# An antibody Fv against a Ylxp-like protein

The surface that this antibody covered on the Ylxp-like protein from Eubacteriales had two contrasting parts: a helix rich in basic side chains, and an acidic strand and loop beside it.

Target sequence: MIIGSCKVYMNAPFSHSLKEKRMVVKSLIQKVRNKYNVSIAEVEDQDLHQSIVIGIVAVSTTTSHANSIVQNVVNYIEEISEADVIDSYIEII

Starting Fv: VH: QITLKESGPTLVKPTQTLTLTCTFSGFSLTTGSVSISWIRQPPGKALEWLASIYGNDRKVNNPSLKSRLTVTKDTSKNQVVLTMTNMDPVDTATYYCARRDSAGNYYSGLDVWGQGTLVTVSS VL: DIQMTQSPSSLSTSVGDRVTITCRASQGVDDYFAWYQQKPGKAPKLLIYAASSLQSGVASRFSGSGSGTDFTFTISSLQPEDVATYFCQQHDDYPWTFGQGTKLEIK

The two are predicted to dock like this:
């Protein structure tokens, strides 16, 4: 069993409140869940109004496929998100 | 077992600076999903949230207190420190520190509180 | 700021009675909402988080319901040890705010 994990750091400079940031995160997570079979959640900075940290996990049988899944999710996030992706860190286990 | 305990002076004169320490044990304050908050309660009145500090050193202050508040942490000593400048008799209250851990549930509450310390501001 | 308004301010009732306390937020707070119990001279104790989830170690006679702006806290059968002040709290937006409290007594 191979596990692809990714932590995605994002910033929402347009967000003026914790409530507004939480709506952006909720929408993003729902869109990813609708398109990909991955586990996804906000894993840090849940109470901060402009900082977003997303965790993603995928299960696969090969390292290359695990990496491809998590990379595709990150690319999708960059494509659809109102928030800016700052960095992403992929780890295959 | 998770514990929090407030310490500091119980009597402060008007205009002085209050410094309170929250000493904690039983958990790590190292990530952006765990926080310690300072909350006060004037005698017979509602609780008022003052400030929060996160394990990744991010901070949020109540804007109604402007720049009077500074919150810092010393992870090596398991301490969070609140500094509040220009104290006034209206700031007389019991001061609490409390924990929130949102890693397992976004909607979690303040699940562990210190016993509180009464701070009286008078001449 | 999100104002939290509790009703009633005080309540006196008998052991075994059903107790209902309401809390209204001035704007929607989703499920970022909790209920606390505070006994005299003590810190608040978390009873209910996420509007309706019972905190670990809390008696099952306590419950919460509602979402958004209107929330209800219930004690199904009042016990002598439930004499306290009860507070609601939102943490959907900063500043985090608390209700003014409901003082519960036994007549």
């Amino acid at each position: 069993m191979i596990i692809g994990s990714c932590k995605v750091y994002m910033n929402a400079p347009f967000s003026h409140s914790l409530k507004e940031k939480r709506m952006v995160v909720k929408s993003l997570i729902q869109k990813v869940r609708n398109k990909y079979n991955v586990s996804i959640a906000e894993v840090e900075d849940q109470d901060l109004h402009q900082s977003i940290v997303i965790g993603i996990v995928a299960v696969s049988t090969t390292t290359s496929h695990a990496n491809s899944i998590v990379q595709n999710v990150v690319n999708y996030i960059e494509e659809i998100s109102e928030a800016d992706v700052i960095d992403s860190y992929i780890e295959i286990i | 077992q998770i514990t929090l305990k407030e310490s500091g002076p119980t009597l402060v004169k008007p205009t002085q600076t209050l410094t309170l320490t929250c000493t904690f044990s039983g958990f790590s304050l190292t990530t952006g999903s765990v926080s310690i908050s300072w909350i006060r309660q004037p005698p017979g009145k509602a609780l008022e949230w003052l400030a929060s500090i996160y394990g990744n050193d991010r901070k949020v202050n109540n804007p109604s207190l402007k720049s009077r508040l500074t919150v810092t942490k010393d992870t090596s000593k398991n301490q969070v420190v609140l500094t509040m400048t220009n104290m006034d008799p209206v700031d007389t209250a019991t001061y609490y520190c409390a924990r929130r851990d949102s890693a397992g549930n976004y909607y979690s509450g303040l699940d562990v509180w210190g016993q509180g310390t009464l701070v009286t501001v008078s001449s | 700021d999100i104002q939290m308004t509790q009703s009633p301010s005080s309540l006196s009732t008998s052991v075994g009675d059903r107790v209902t306390i309401t809390c209204r937020a001035s704007q929607g707070v989703d499920d970022y909402f909790a209920w606390y119990q505070q006994k005299p001279g003590k810190a608040p104790k978390l009873l209910i988080y996420a509007a309706s989830s019972l905190q670990s170690g809390v008696a099952s006679r306590f419950s919460g319901s509602g979402s958004g702006t209107d929330f209800t806290f219930t004690i199904s059968s009042l016990q002598p040890e439930d004499v306290a002040t009860y507070f609601c709290q939102q943490h959907d937006d900063y500043p985090w705010t608390f209700g003014q409290g409901t003082k519960l007594e036994i007549k």

Numbering is sequential along each chain and follows no antibody scheme. Binder residues are marked VH or VL, and unmarked residues belong to the target. All structures and outcomes were computed, and none was measured in an assay.

At the start, VL D30 and VL D92 formed salt bridges with the basic patch of K19, R22 and K26. The VH loops followed the stretch from E42 to S51, with VH R58 paired to D45 and VH R100 to D47. Aromatic side chains from both chains gathered around D47.

## VL H91Q + VL Y94S

When these two CDR-L3 substitutions were put into the binder, predicted affinity fell. VL H91 had hydrogen-bonded to R22 through its backbone, while VL Y94 lay against L18 and D47 and bonded to the D47 backbone. The mutant could not be placed reliably on the target. Losing the aromatic surface may have mattered, but neither substitution was tested alone.

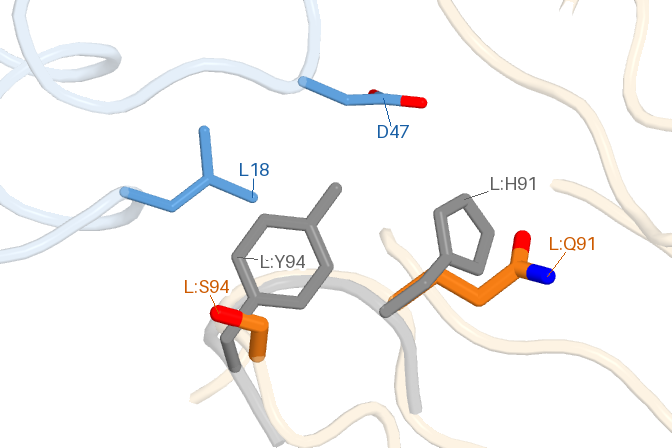
VL H91Q + VL Y94S laid onto the earlier pose near L18 and D47, with old side chains gray, new ones orange and target residues blue. Throughout, dashed lines are the polar contacts of just the one model drawn; the description keeps to bonds found in a majority of the models.

## VL W96P

VL W96P was rated a much worse binder than the starting design in the prediction. The CDR-L3 tryptophan had rested against D47, and the mutant's binding geometry was uncertain. Proline removes the indole and restricts the backbone, so it may have altered the loop's shape as well as its packing.

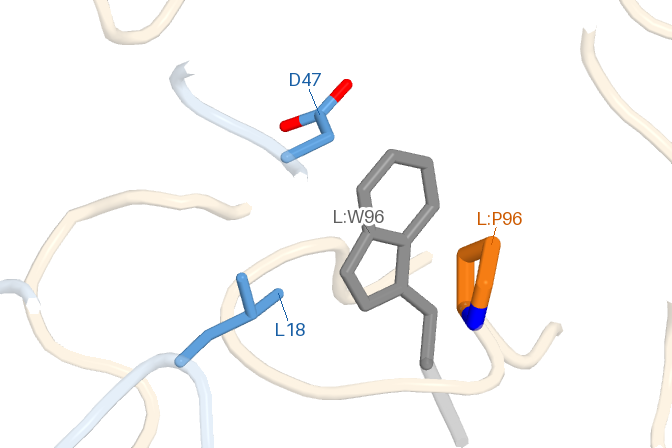
VL W96P beside L18 and D47.

## VH Y106E

Modelling of VH Y106E indicated essentially unaltered binding, and the starting design was retained. The CDR-H3 tyrosine had leaned on E42 and bonded to its backbone. Glutamate instead formed a salt bridge with K26, which also gained hydrogen bonds from VH Y107 and VL Y32, while VH R100 lost its packing against D47. Gains and losses apparently balanced.

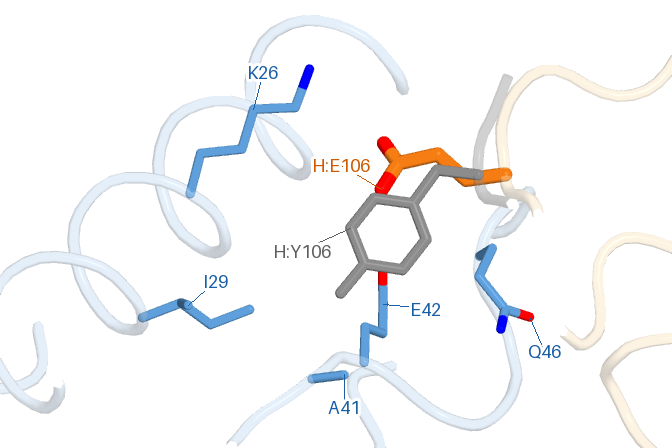
VH Y106E with K26, E42 and Q46 among the surrounding target residues.

## VH T31S

The computed consequence of VH T31S was preserved binding, and it was not adopted. Both threonine and serine at this CDR-H1 position only grazed E44, so the deleted methyl group probably contributed little.

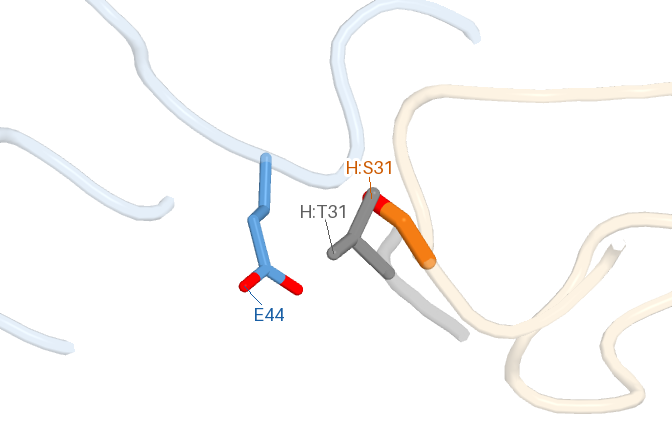
VH T31S near E44.

## VL G28Y

The VL G28Y mutant's predicted affinity seemed about the same as that of the starting design, which stayed in place. This CDR-L1 position bonded to K19 through its backbone before and after, which may explain why a large added side chain made little difference.

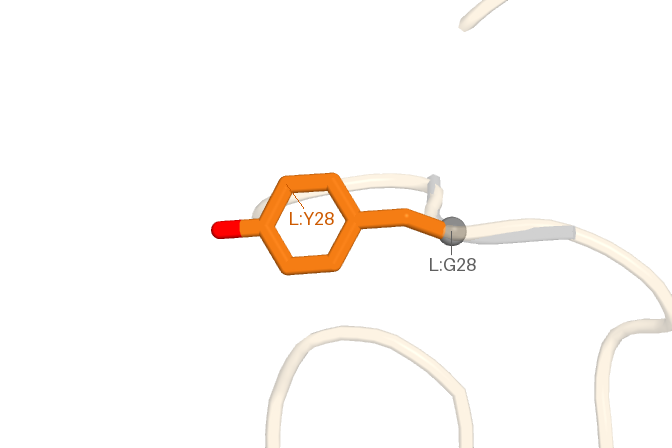
VL G28Y, with no target residue near enough to be drawn.

## VL D30Y

With VL D30Y in the binder, expected affinity dropped. The CDR-L1 aspartate had paired with K26, a salt bridge that neutral tyrosine cannot make. Loss of charge opposite the basic helix was a plausible cause, although no dependable structure of the complex emerged.

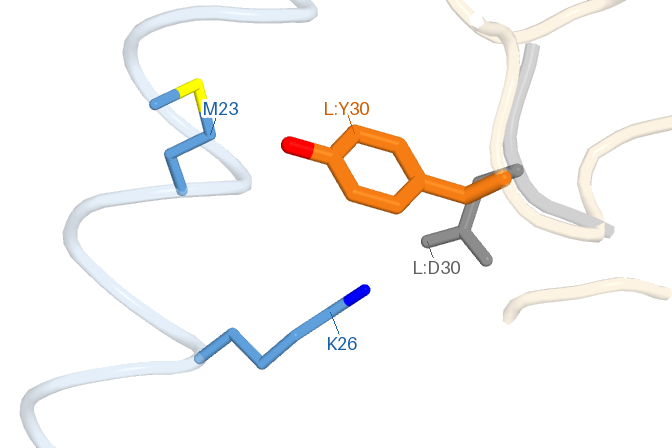
VL D30Y beside M23 and K26.

## VH G32P + VL G28T

This pair was predicted to give a far worse binder. The backbone of VH G32, in CDR-H1, had hydrogen-bonded to E44 and D45, and that of VL G28 to K19. The new contacts could not be established. Proline lacks an amide hydrogen and could have disrupted the CDR-H1 bonds, but its effect was not separated from that of the threonine.

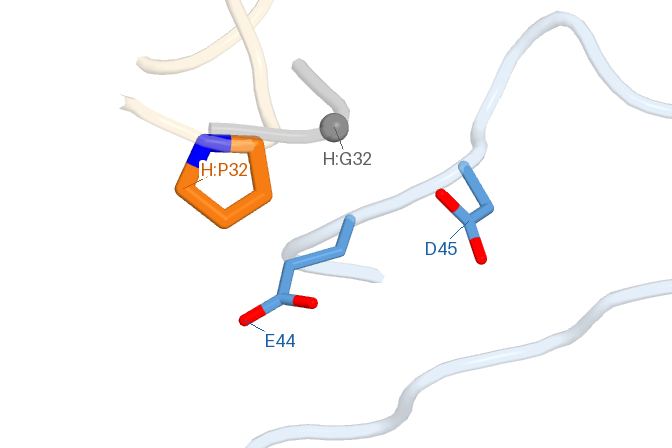
VH G32P next to E44 and D45.

## VL D93A

For VL D93A, the model indicated improved binding, making this the best design so far. The CDR-L3 aspartate had bonded to the L18 backbone and lain against K19, whereas alanine merely brushed H16 and S17.

The local contacts did not explain the gain, but others shifted. VL D30 gained packing against K19 and a salt bridge with R22, and VH R100 no longer sat near the like charge of R22. VH S102 switched its hydrogen bond from Q46 to D47, while VH Y54 lost its own to D47. The smaller, uncharged residue may have let the Fv settle with its charges better matched.

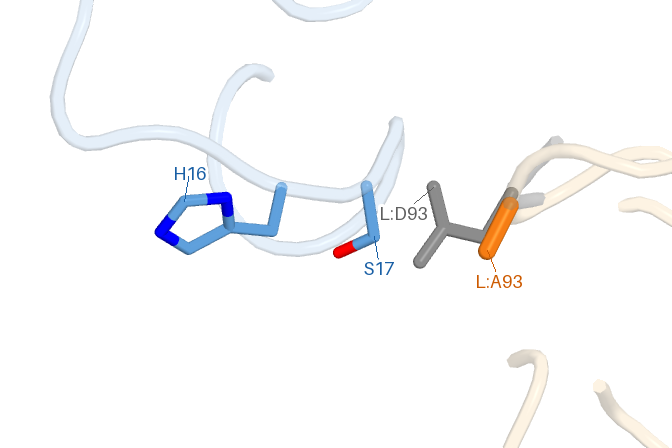
VL D93A near H16 and S17, with the old binder laid onto the new pose.

## VH G32N + VL G28Y

The modelled consequence of adding this pair to the VL D93A design was greatly weakened binding. Both glycines had made backbone hydrogen bonds, VH G32 to E44 and D45 and VL G28 to K19, and the mutant gave no trustworthy arrangement. Suspicion fell on the asparagine because VL G28Y had been tolerated alone, though only before VL D93A was present.

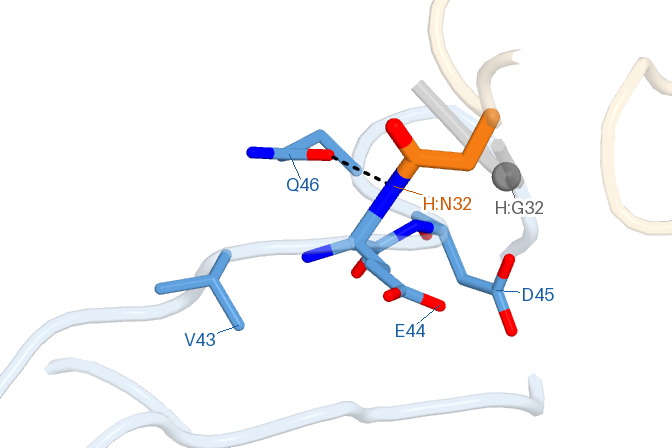
VH G32N alongside V43, E44, D45 and Q46.

## VH G32Y

The VH G32Y mutant's computed affinity appeared lower than that of the best design so far. Tyrosine lay against E44 and bonded to the V43 backbone, but the glycine's bonds to E44 and D45 disappeared, as did those from VH S33 to V43 and Q46. A side chain here probably obstructed the loop's close approach.

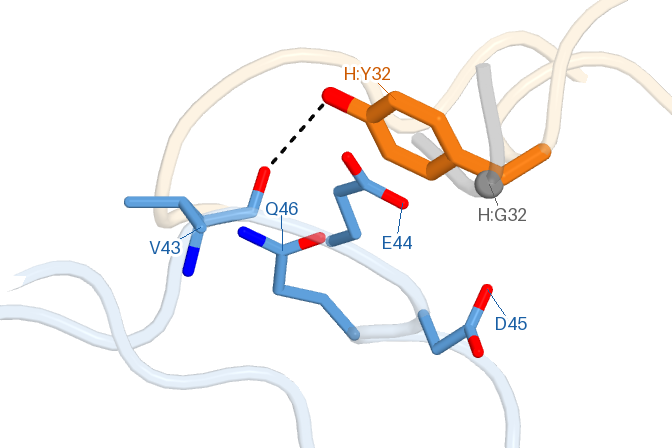
VH G32Y against the target stretch from V43 to Q46.

## VH R100K + VL W96R

When both substitutions were introduced, predicted affinity rose, and they were carried forward with VL D93A. In CDR-H3, lysine kept the arginine's packing and salt bridge with D47. VL W96 had by then no steady target contact, whereas its replacement added a second salt bridge to D47 and a hydrogen bond to that residue's backbone.

Elsewhere, VH Y54 regained its bond to D47 and VH Y106 engaged R22. VH S102 lost its bond to D47, and VL D30 and VL D31 their salt bridges to R22. Fuller pairing of D47 plausibly outweighed these losses, though the credit could not be divided between the substitutions.

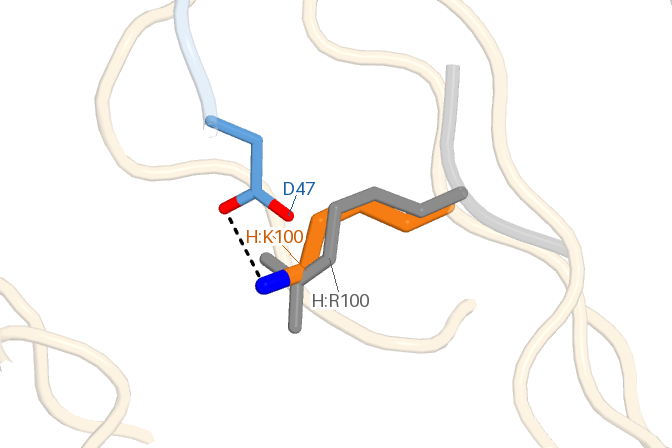
VH R100K beside D47.

## VH Y106R

The prediction marked VH Y106R as a probably neutral change, and it was not kept. Tyrosine had touched R22, E42 and Q46, hydrogen-bonding to the first two. Arginine formed a salt bridge with E42 and stayed against Q46, while VH Y107 took over contact with R22, perhaps compensating for the missing ring.

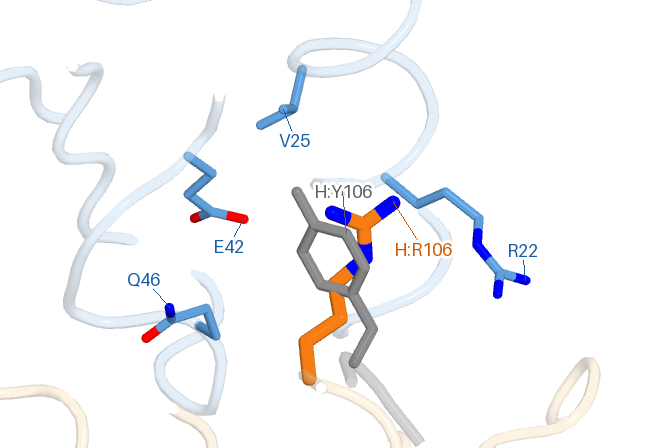
VH Y106R among R22, V25, E42 and Q46.

## VH Y106L + VL Y32V

Modelling of this pair showed impaired binding relative to the best design so far. Leucine kept contact with Q46 but lost R22 and E42, and valine in CDR-L1 kept L18 but lost K19. VH Y107 again bonded to R22 and also reached L18. The two smaller, nonpolar side chains probably engaged this charged surface less well, although either could have dominated the loss.

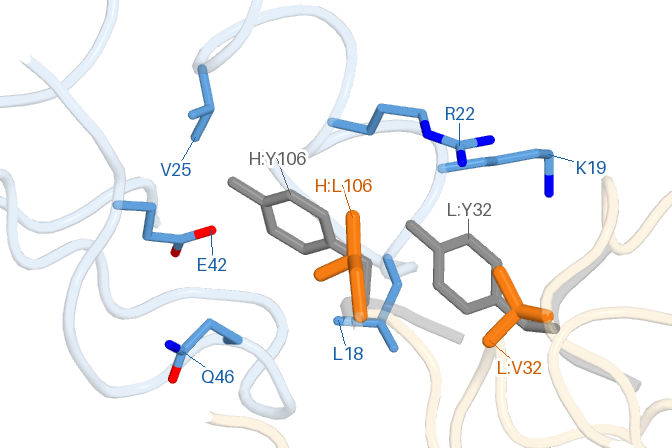
VH Y106L + VL Y32V with target residues including L18, K19, R22, E42 and Q46.

## VL Y94L

The predicted consequence of VL Y94L was strengthened binding, and the substitution was carried forward. Leucine gave up the tyrosine's hydrogen bond to the D47 backbone but remained against H49, while VH T31 gained packing against E44. These small changes did not fully explain the improvement. Nonpolar bulk may have mattered more here than a hydroxyl, a reading compatible with the earlier double mutant containing VL Y94S.

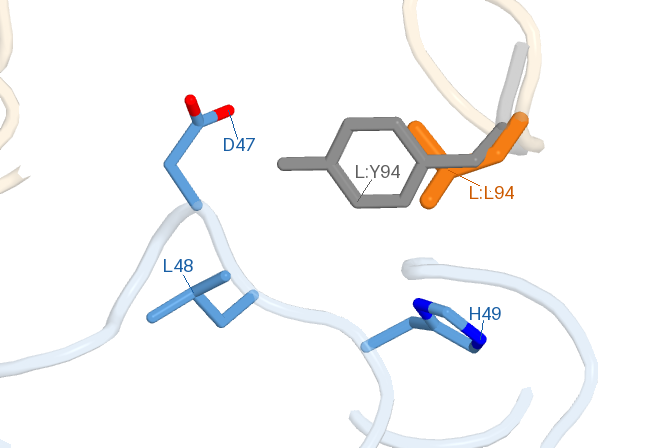
VL Y94L near D47, L48 and H49.

## VH R58Q

In the model, the VH R58Q mutant's affinity seemed to match that of the best design so far, so arginine remained. This CDR-H2 residue had paired with D45, touched L48 and S51, and hydrogen-bonded to S51. Glutamine kept the L48 contact and hydrogen-bonded to D45, which apparently sufficed even though VH T31 lost its packing against E44.

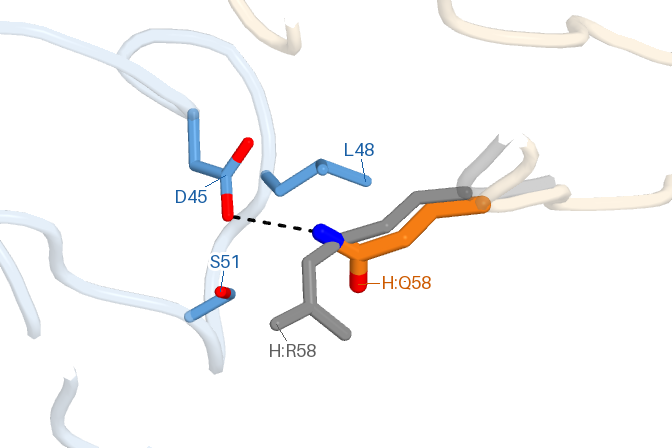
VH R58Q with D45, L48 and S51.

## The final design and what the target favored

The best design overall carried VH R100K + VL D93A + VL Y94L + VL W96R. It was predicted to bind far better than the starting Fv, with moderate confidence in the modelled interface.

Final Fv: VH: QITLKESGPTLVKPTQTLTLTCTFSGFSLTTGSVSISWIRQPPGKALEWLASIYGNDRKVNNPSLKSRLTVTKDTSKNQVVLTMTNMDPVDTATYYCARKDSAGNYYSGLDVWGQGTLVTVSS VL: DIQMTQSPSSLSTSVGDRVTITCRASQGVDDYFAWYQQKPGKAPKLLIYAASSLQSGVASRFSGSGSGTDFTFTISSLQPEDVATYFCQQHDALPRTFGQGTKLEIK

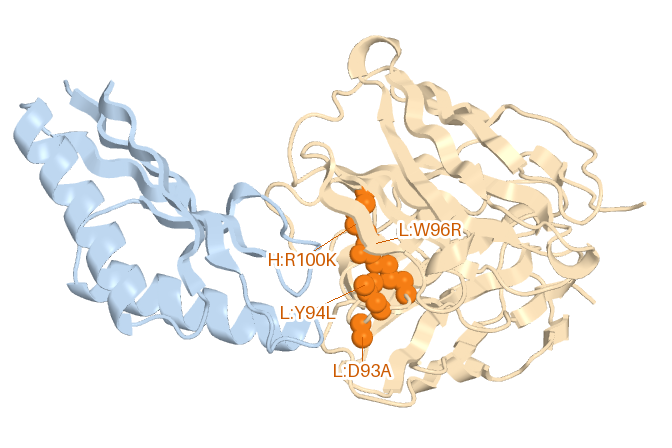
The final complex, with the target pale blue, the binder pale orange and side chains that differ from the start as orange spheres.

On the acidic side, the predictions favored positive side chains at VH 100 and VL 96 converging on D47, with VH Y54 alongside. They favored glycine at VH 32, its backbone bonded to E44 and D45, and leucine at VL 94 against H49. On the helix, VL D92 paired with K19 and VL Y32 covered L18 and K19, while alanine was preferred to aspartate at VL 93.

There was latitude at VH 106, which accepted either charge, and at VH 58, where a neutral hydrogen-bonding residue served. The predictions argued against replacing VH G32, placing proline at VL 96, exchanging VL D30 for tyrosine, combining VL H91Q with VL Y94S, or trimming VH Y106 and VL Y32 together to aliphatic residues.